# Editing a minibinder against Arabidopsis dirigent protein 1

The target is dirigent protein 1 from Arabidopsis thaliana: YSTTTPYQGYKPEKFTHLHFYFHDVISGDKPTAVKVAEARPTTTLNVKFGVIMIADDPLTEGPDPSSKEVGRAQGMYASTAMKDIVFTMVFNYVFTAGEFNGSTIAVYGRNDIFSKVRELPIIGGTGAFRFARGYALPKTYKIVGLDAVVEYNVFIWH

The starting design is a minibinder of 77 residues: NLERLQRKARMLAEDILMSIEMMAEIDILLNPPKYAGDPDHREDMREQFASLAKKLGEMIAQYRQTRRDVAAEELRQ

Here is the predicted structure of the unmutated complex.
Amino acid sequence: YSTTTPYQGYKPEKFTHLHFYFHDVISGDKPTAVKVAEARPTTTLNVKFGVIMIADDPLTEGPDPSSKEVGRAQGMYASTAMKDIVFTMVFNYVFTAGEFNGSTIAVYGRNDIFSKVRELPIIGGTGAFRFARGYALPKTYKIVGLDAVVEYNVFIWH
Amino acid sequence: NLERLQRKARMLAEDILMSIEMMAEIDILLNPPKYAGDPDHREDMREQFASLAKKLGEMIAQYRQTRRDVAAEELRQ
Repeated sequence: YSTTTPYQGYKPEKFTHLHFYFHDVISGDKPTAVKVAEARPTTTLNVKFGVIMIADDPLTEGPDPSSKEVGRAQGMYASTAMKDIVFTMVFNYVFTAGEFNGSTIAVYGRNDIFSKVRELPIIGGTGAFRFARGYALPKTYKIVGLDAVVEYNVFIWH
Repeated sequence: NLERLQRKARMLAEDILMSIEMMAEIDILLNPPKYAGDPDHREDMREQFASLAKKLGEMIAQYRQTRRDVAAEELRQ
């Protein structure tokens, strides 16, 4: 049920820089993120702790929501800090345009949303990004109420 | 018509509640400030709080109008 072959060589890695905008829309009649779980009301003063959201958020070339869509961020985020507003991000970023159409990168990271400096690790990927590693630097572009636009710079070795 | 208006009212109520919850959480974290360690962190919290408060006022007005529209539509039926 297994076959082992000596490693035959190693292609030079590619370095890719991706830049896009991530749109998390919670409010209104067309949300891209929805709450699917919350902690019992009597368990903590932190009303956000334990909230889980499922998201299918567009990734666009520019900060305007009407900008060309280049992919989708599909996954979940959960409020996982008792004394701060911090989300654990578990996402596949699925690319739907350009040379990486059909490829994905996977993120599992800690997002302290009010920090000016945030970093999310790239823990893998598919297609062009098989065995990918690297990191993403999200930066809040705009917040209006519950909704956010986040600028991403992503650095990938694959 | 009536079903659409009722759905709009429910969605506004949910958005209002989530906005109030986020505002309360931010307020707790800002008072006392020992929970939010650096000035940039607190500044972003204050900015979102102000944005939530503005949107909340708009949503409450929309909610009240939608409830009046529901009542008017119920009388037509």

The binder lays two helices across a site made mostly of loops. There the target offers the hydrophobic side chains of I26, I85, F114 and L146, exposed backbone at G28 and G145, and charged residues including K48, D84, D112 and K116. Every structure and binding outcome here is computed, and none is measured.

## 1. E25->A

Binder E25, in the first helix, hydrogen-bonds to target N46 and the backbone of V47, and rests against N46, K48 and I85. Does E25->A weaken or strengthen the grip?

It strengthens the predicted grip, and the edit is kept. Alanine gives up the hydrogen bonds but still touches target K48 and I85. Perhaps those bonds do not repay the cost of stripping water from a charged glutamate.

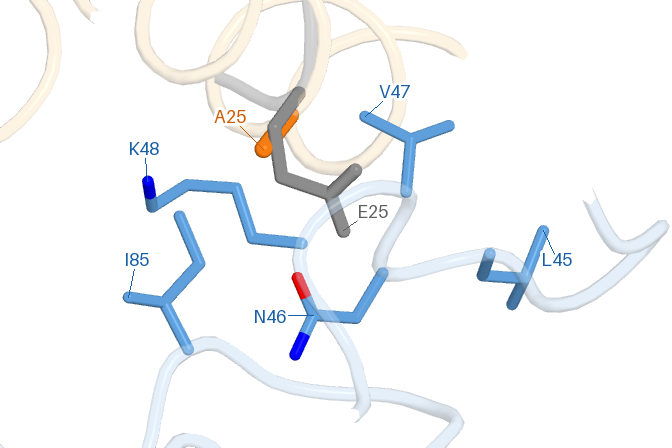
E25->A, with the old side chain in gray, the new one in orange, and target L45, N46, V47, K48 and I85 in blue. Each close-up shows one of several predicted models, with close polar atoms joined by dashes; the description keeps to bonds found in a majority of the models.

## 2. H41->R + D44->A

In the second helix, binder H41 lies against target F114 and S115, while binder D44 forms a salt bridge with target K116. Is H41->R + D44->A a gain or a loss for binding?

It is a large predicted gain, and both edits carry forward. R41 keeps the histidine's contacts and adds a salt bridge to target D112. A44 loses the bridge to target K116 and only grazes F114. This mutant alone cannot tell us which edit matters.

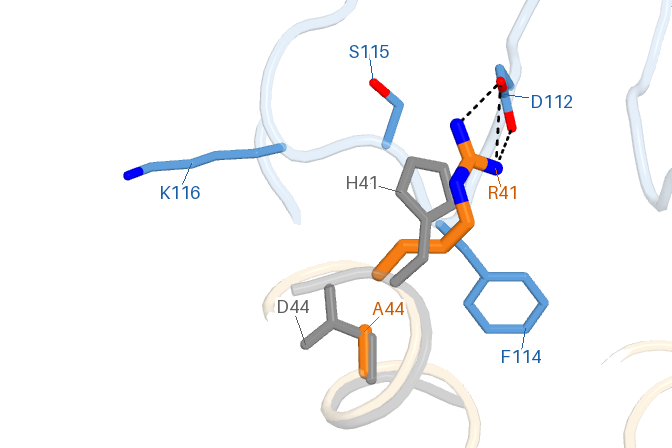
H41->R + D44->A beside target D112, F114, S115 and K116.

## 3. I28->A + R41->H

Binder I28, in the first helix, touches target L45, and binder R41 pairs with target D112. Does the I28->A + R41->H mutant hold on as well as the best design so far?

Yes, about as well in the prediction, so neither edit is adopted. A28 still reaches target L45, and H41 hydrogen-bonds to target D112 while staying against F114 and S115. Keeping the same partners may explain why so little changes.

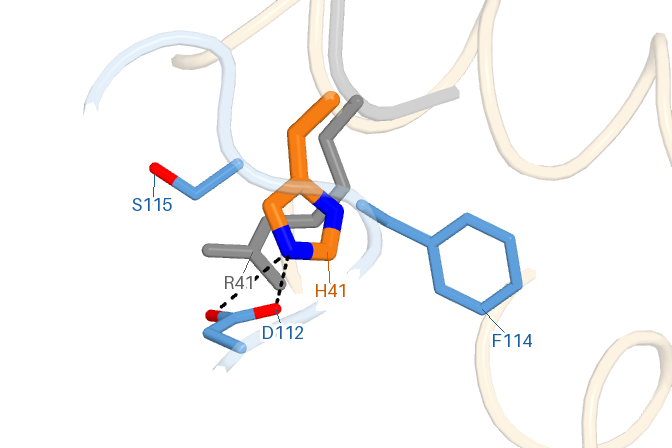
R41->H beside target D112, F114 and S115.

## 4. R41->H

Binder R41 has its salt bridge to target D112 and leans on F114 and S115. Is R41->H alone an upgrade?

No, it is more of a predicted sidegrade, and R41 stays. Histidine again replaces the bridge with a hydrogen bond. Since undoing the arginine costs so little, D44->A probably supplies most of the gain in mutant 2. Alanine favors a helix and may be a better neighbor than aspartate for the ring of target F114.

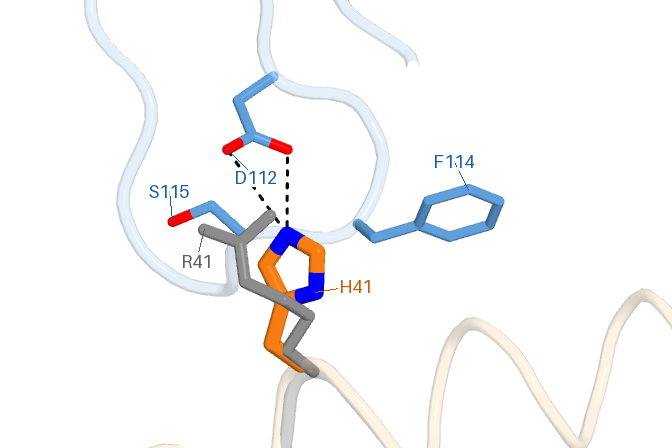
R41->H on its own, with target D112, F114 and S115.

## 5. S19->T

Binder S19, in the first helix, just brushes target L146. Does S19->T loosen or tighten the grip?

Neither: the modelled grip is essentially unchanged, and serine stays. Threonine makes equally little contact, while target L146 trades binder M18 for M22 as a partner. The extra methyl group seems to find little to do.

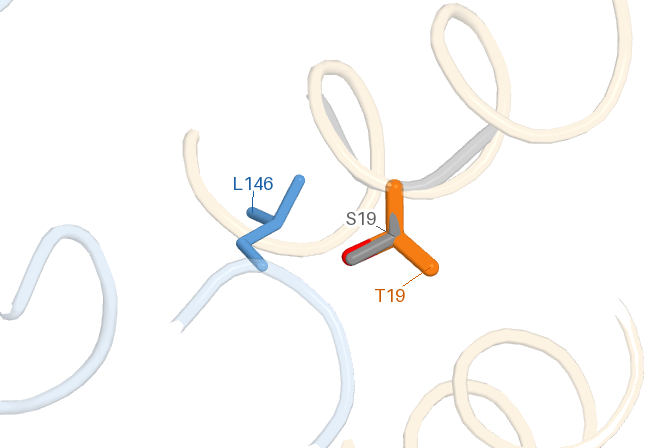
S19->T near target L146.

## 6. S51->N

Binder S51, in the second helix, hydrogen-bonds to the backbone of target G145. Would you call S51->N a gain or a loss?

It is a predicted loss, so S51 remains. Asparagine bonds to the backbone of both target I143 and G145 and presses against I143. Elsewhere, however, binder M11, R41 and K55 lose touch with target G28, S115 and V144, respectively. The larger side chain may win its local contacts by nudging the rest of the binder out of place.

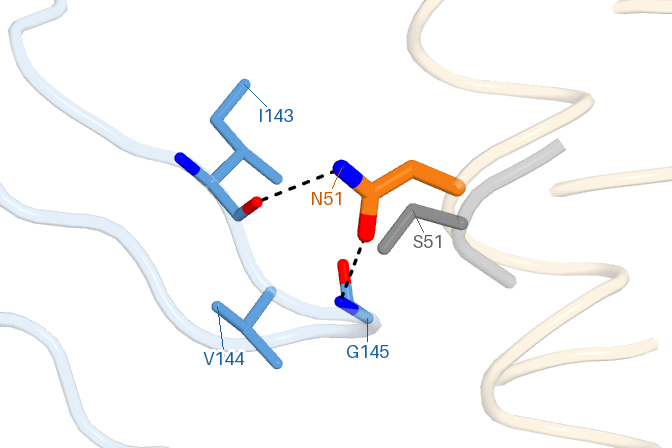
S51->N beside target I143, V144 and G145.

## 7. R46->Q + G57->A

Binder R46 and G57 sit in the second helix, with no lasting contact to the target. Does the binder hold on as well after R46->Q + G57->A?

Yes, it is expected to hold about as well, and the best design so far stands. Neither new residue engages the target. Alanine usually steadies a helix better than glycine does, but no binding benefit shows here.

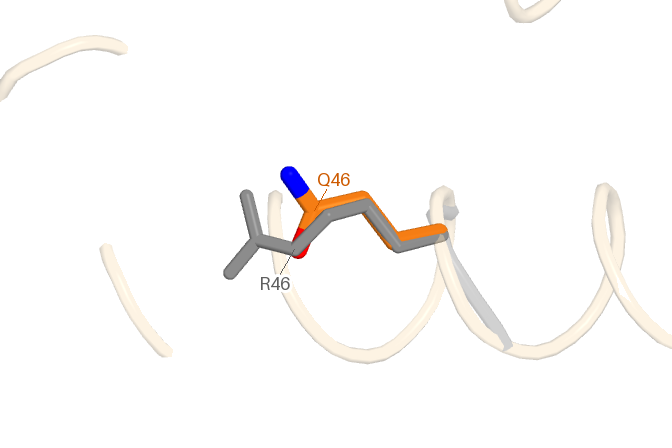
R46->Q, with no target residue near enough to draw.

## 8. Q48->S + G57->P

In the second helix, binder Q48 touches target F114 and I143 and hydrogen-bonds to the backbone of G145. Binder G57 has no regular target partner. Is Q48->S + G57->P an upgrade?

No, it computes as a sidegrade, and the pair is left behind. S48 retains only target F114, and P57 stays off the interface. Binder S51 gains a bond to the backbone of target I143, and binder A44 settles against target F114, which may make up for the glutamine's lost contacts.

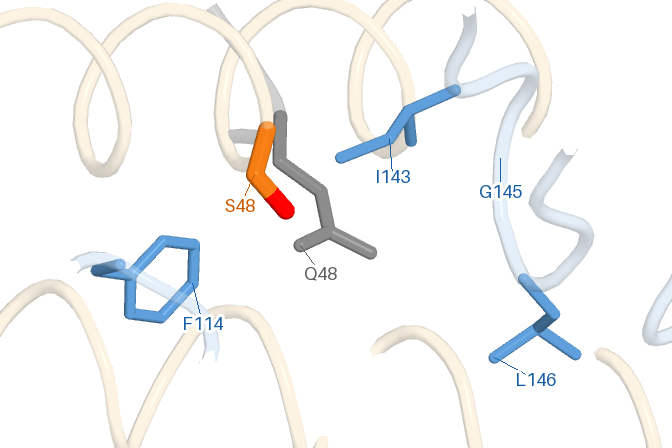
Q48->S with target F114, I143, G145 and L146.

## 9. M45->V

Binder M45, in the second helix, rests on target F114. Does M45->V weaken or strengthen the grip?

It weakens the predicted grip, so methionine stays. Valine still touches target F114, but binder M22 loses target I85 and F114, and binder A25 also loses I85, although some contacts form elsewhere. A short, branched side chain probably fits the ring differently from flexible methionine and disturbs the surrounding hydrophobic cluster.

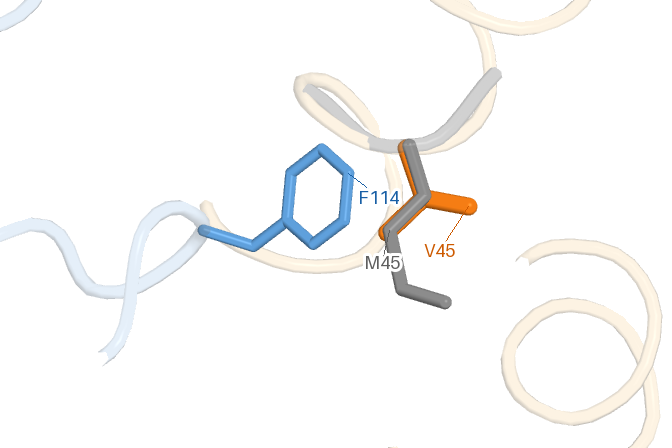
M45->V against target F114.

## 10. P32->S + Q48->S

Binder P32 lies in the loop between the helices, without a steady target partner. Binder Q48 contacts target F114, I143 and G145. Is P32->S + Q48->S a gain or a loss?

It is a predicted gain, and this becomes the best design so far. S32 makes no lasting contact, S48 touches target F114, and binder S51 again bonds to the backbone of target I143. Binder I26 now meets target I85, and binder Y35 meets target D84.

Neither edit is tried alone. Removing P32 may let the loop settle better, or S48 may bring a benefit that the helix-breaking proline masks in mutant 8.

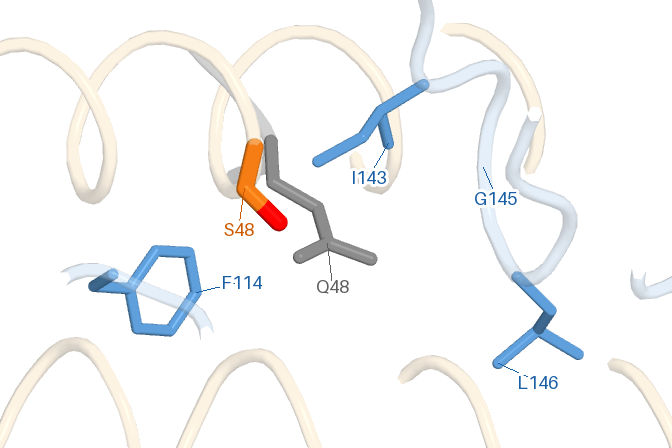
Q48->S beside target F114, I143, G145 and L146.

## 11. M22->D + S48->L

Binder M22, in the first helix, nestles among target K48, I85 and F114, and binder S48 also touches F114. Does the M22->D + S48->L mutant hold on as well as before?

No, it is predicted to hold less well, and both edits are dropped. D22 forms a salt bridge with target K48, as does binder E21, but D22 reaches neither I85 nor F114. Binder L48 touches target F114 and I143. Losing the methionine's hydrophobic contacts is a plausible cause, though the leucine may share the blame.

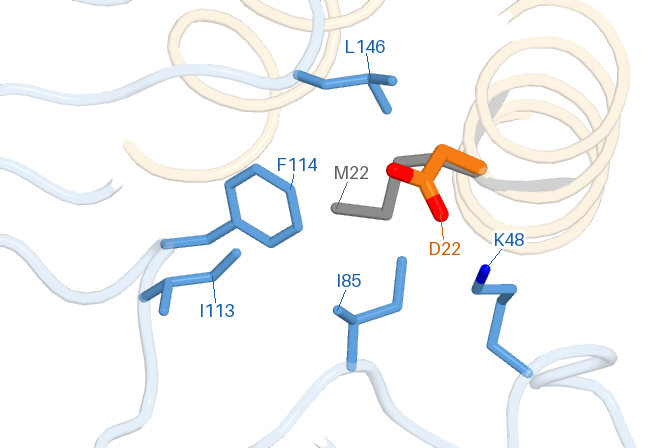
M22->D among target K48, I85, I113, F114 and L146.

## 12. A71->P + L75->A

Binder A71 and L75 lie toward the end of the second helix and do not engage the target. Is A71->P + L75->A an upgrade?

No, the prediction is a sidegrade, and neither edit is kept. The new residues also stay clear of the target. Proline tends to disrupt a helix, but here it may be too far from the interface to matter.

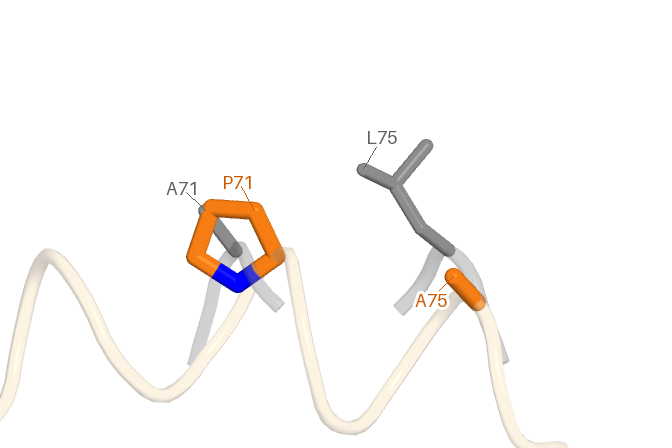
A71->P + L75->A, with no target residue near enough to draw.

## 13. L52->N

Binder L52, in the second helix, lies against target G145 and L146. Does L52->N loosen or tighten the grip?

It loosens the computed grip, so leucine stays. Asparagine still touches target G145 and adds a hydrogen bond to its backbone, but loses L146. The polar bond apparently cannot replace the contact between the two leucines.

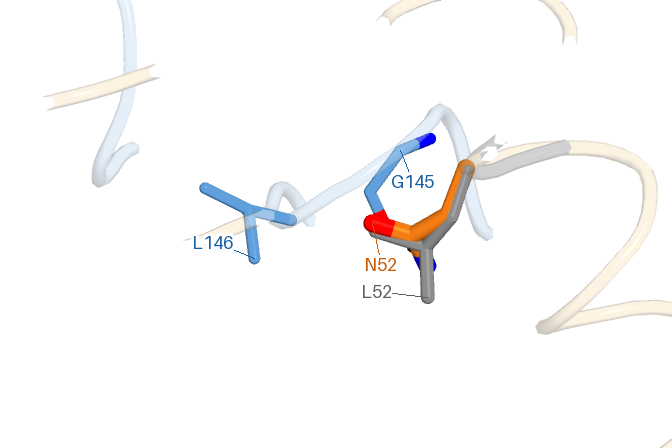
L52->N beside target G145 and L146.

## 14. E21->L + L52->K

Binder E21, in the first helix, sits near the like charge of target E38, while binder L52 covers target G145 and L146. Is E21->L + L52->K a gain or a loss?

It is a predicted loss, and the pair is discarded. L21 removes the close like charge and touches target V47. K52 bonds to the backbone of target G145 but misses L146, and binder M22 loses target K48 and F114. The resemblance to mutant 13 points toward position 52, although the effect of E21->L alone is unknown.

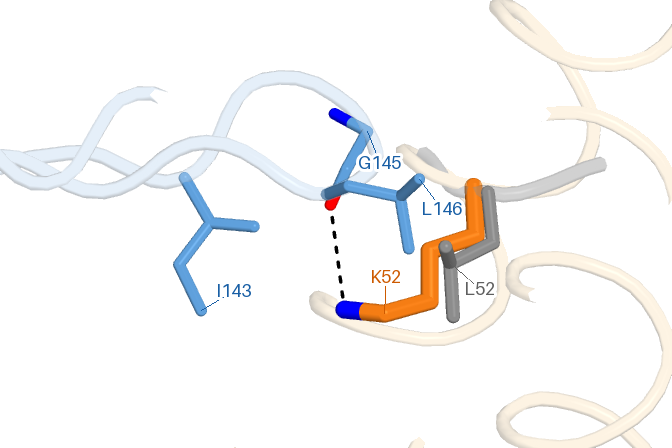
L52->K beside target I143, G145 and L146.

## What this target wants from a binder

The best design overall is mutant 10, which carries E25->A + P32->S + H41->R + D44->A + Q48->S and is predicted to bind far better than the start.

Its sequence is: NLERLQRKARMLAEDILMSIEMMAAIDILLNSPKYAGDPDRREAMRESFASLAKKLGEMIAQYRQTRRDVAAEELRQ

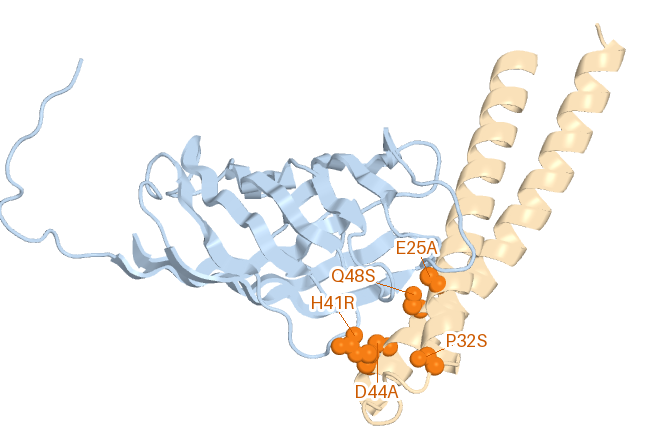
The final complex, with the target in pale blue, the binder in pale orange, and the side chains that differ from the start as orange spheres.

The predictions favor a hydrophobic center. Binder M22, I26 and M45 gather around target F114, binder A25 and L29 help cover target I85, and binder M18 and L52 meet target L146. The clearest evidence is for flexible methionine at 45 and nonpolar leucine at 52, with less direct support for methionine at 22.

Around that center, the predictions favor small binder side chains: alanine over an acid at 25 and probably at 44, and serine over asparagine at 51, facing the backbone of target I143 and G145. Serines at binder 32 and 48 are favored as a pair. At the rim, binder K34, D40 and R41 pair with target D84, K116 and D112, respectively, though histidine serves about as well at 41.

The edits to avoid, by these predictions, are those that give up hydrophobic contact or disturb neighboring packing, even when they add a hydrogen bond or salt bridge.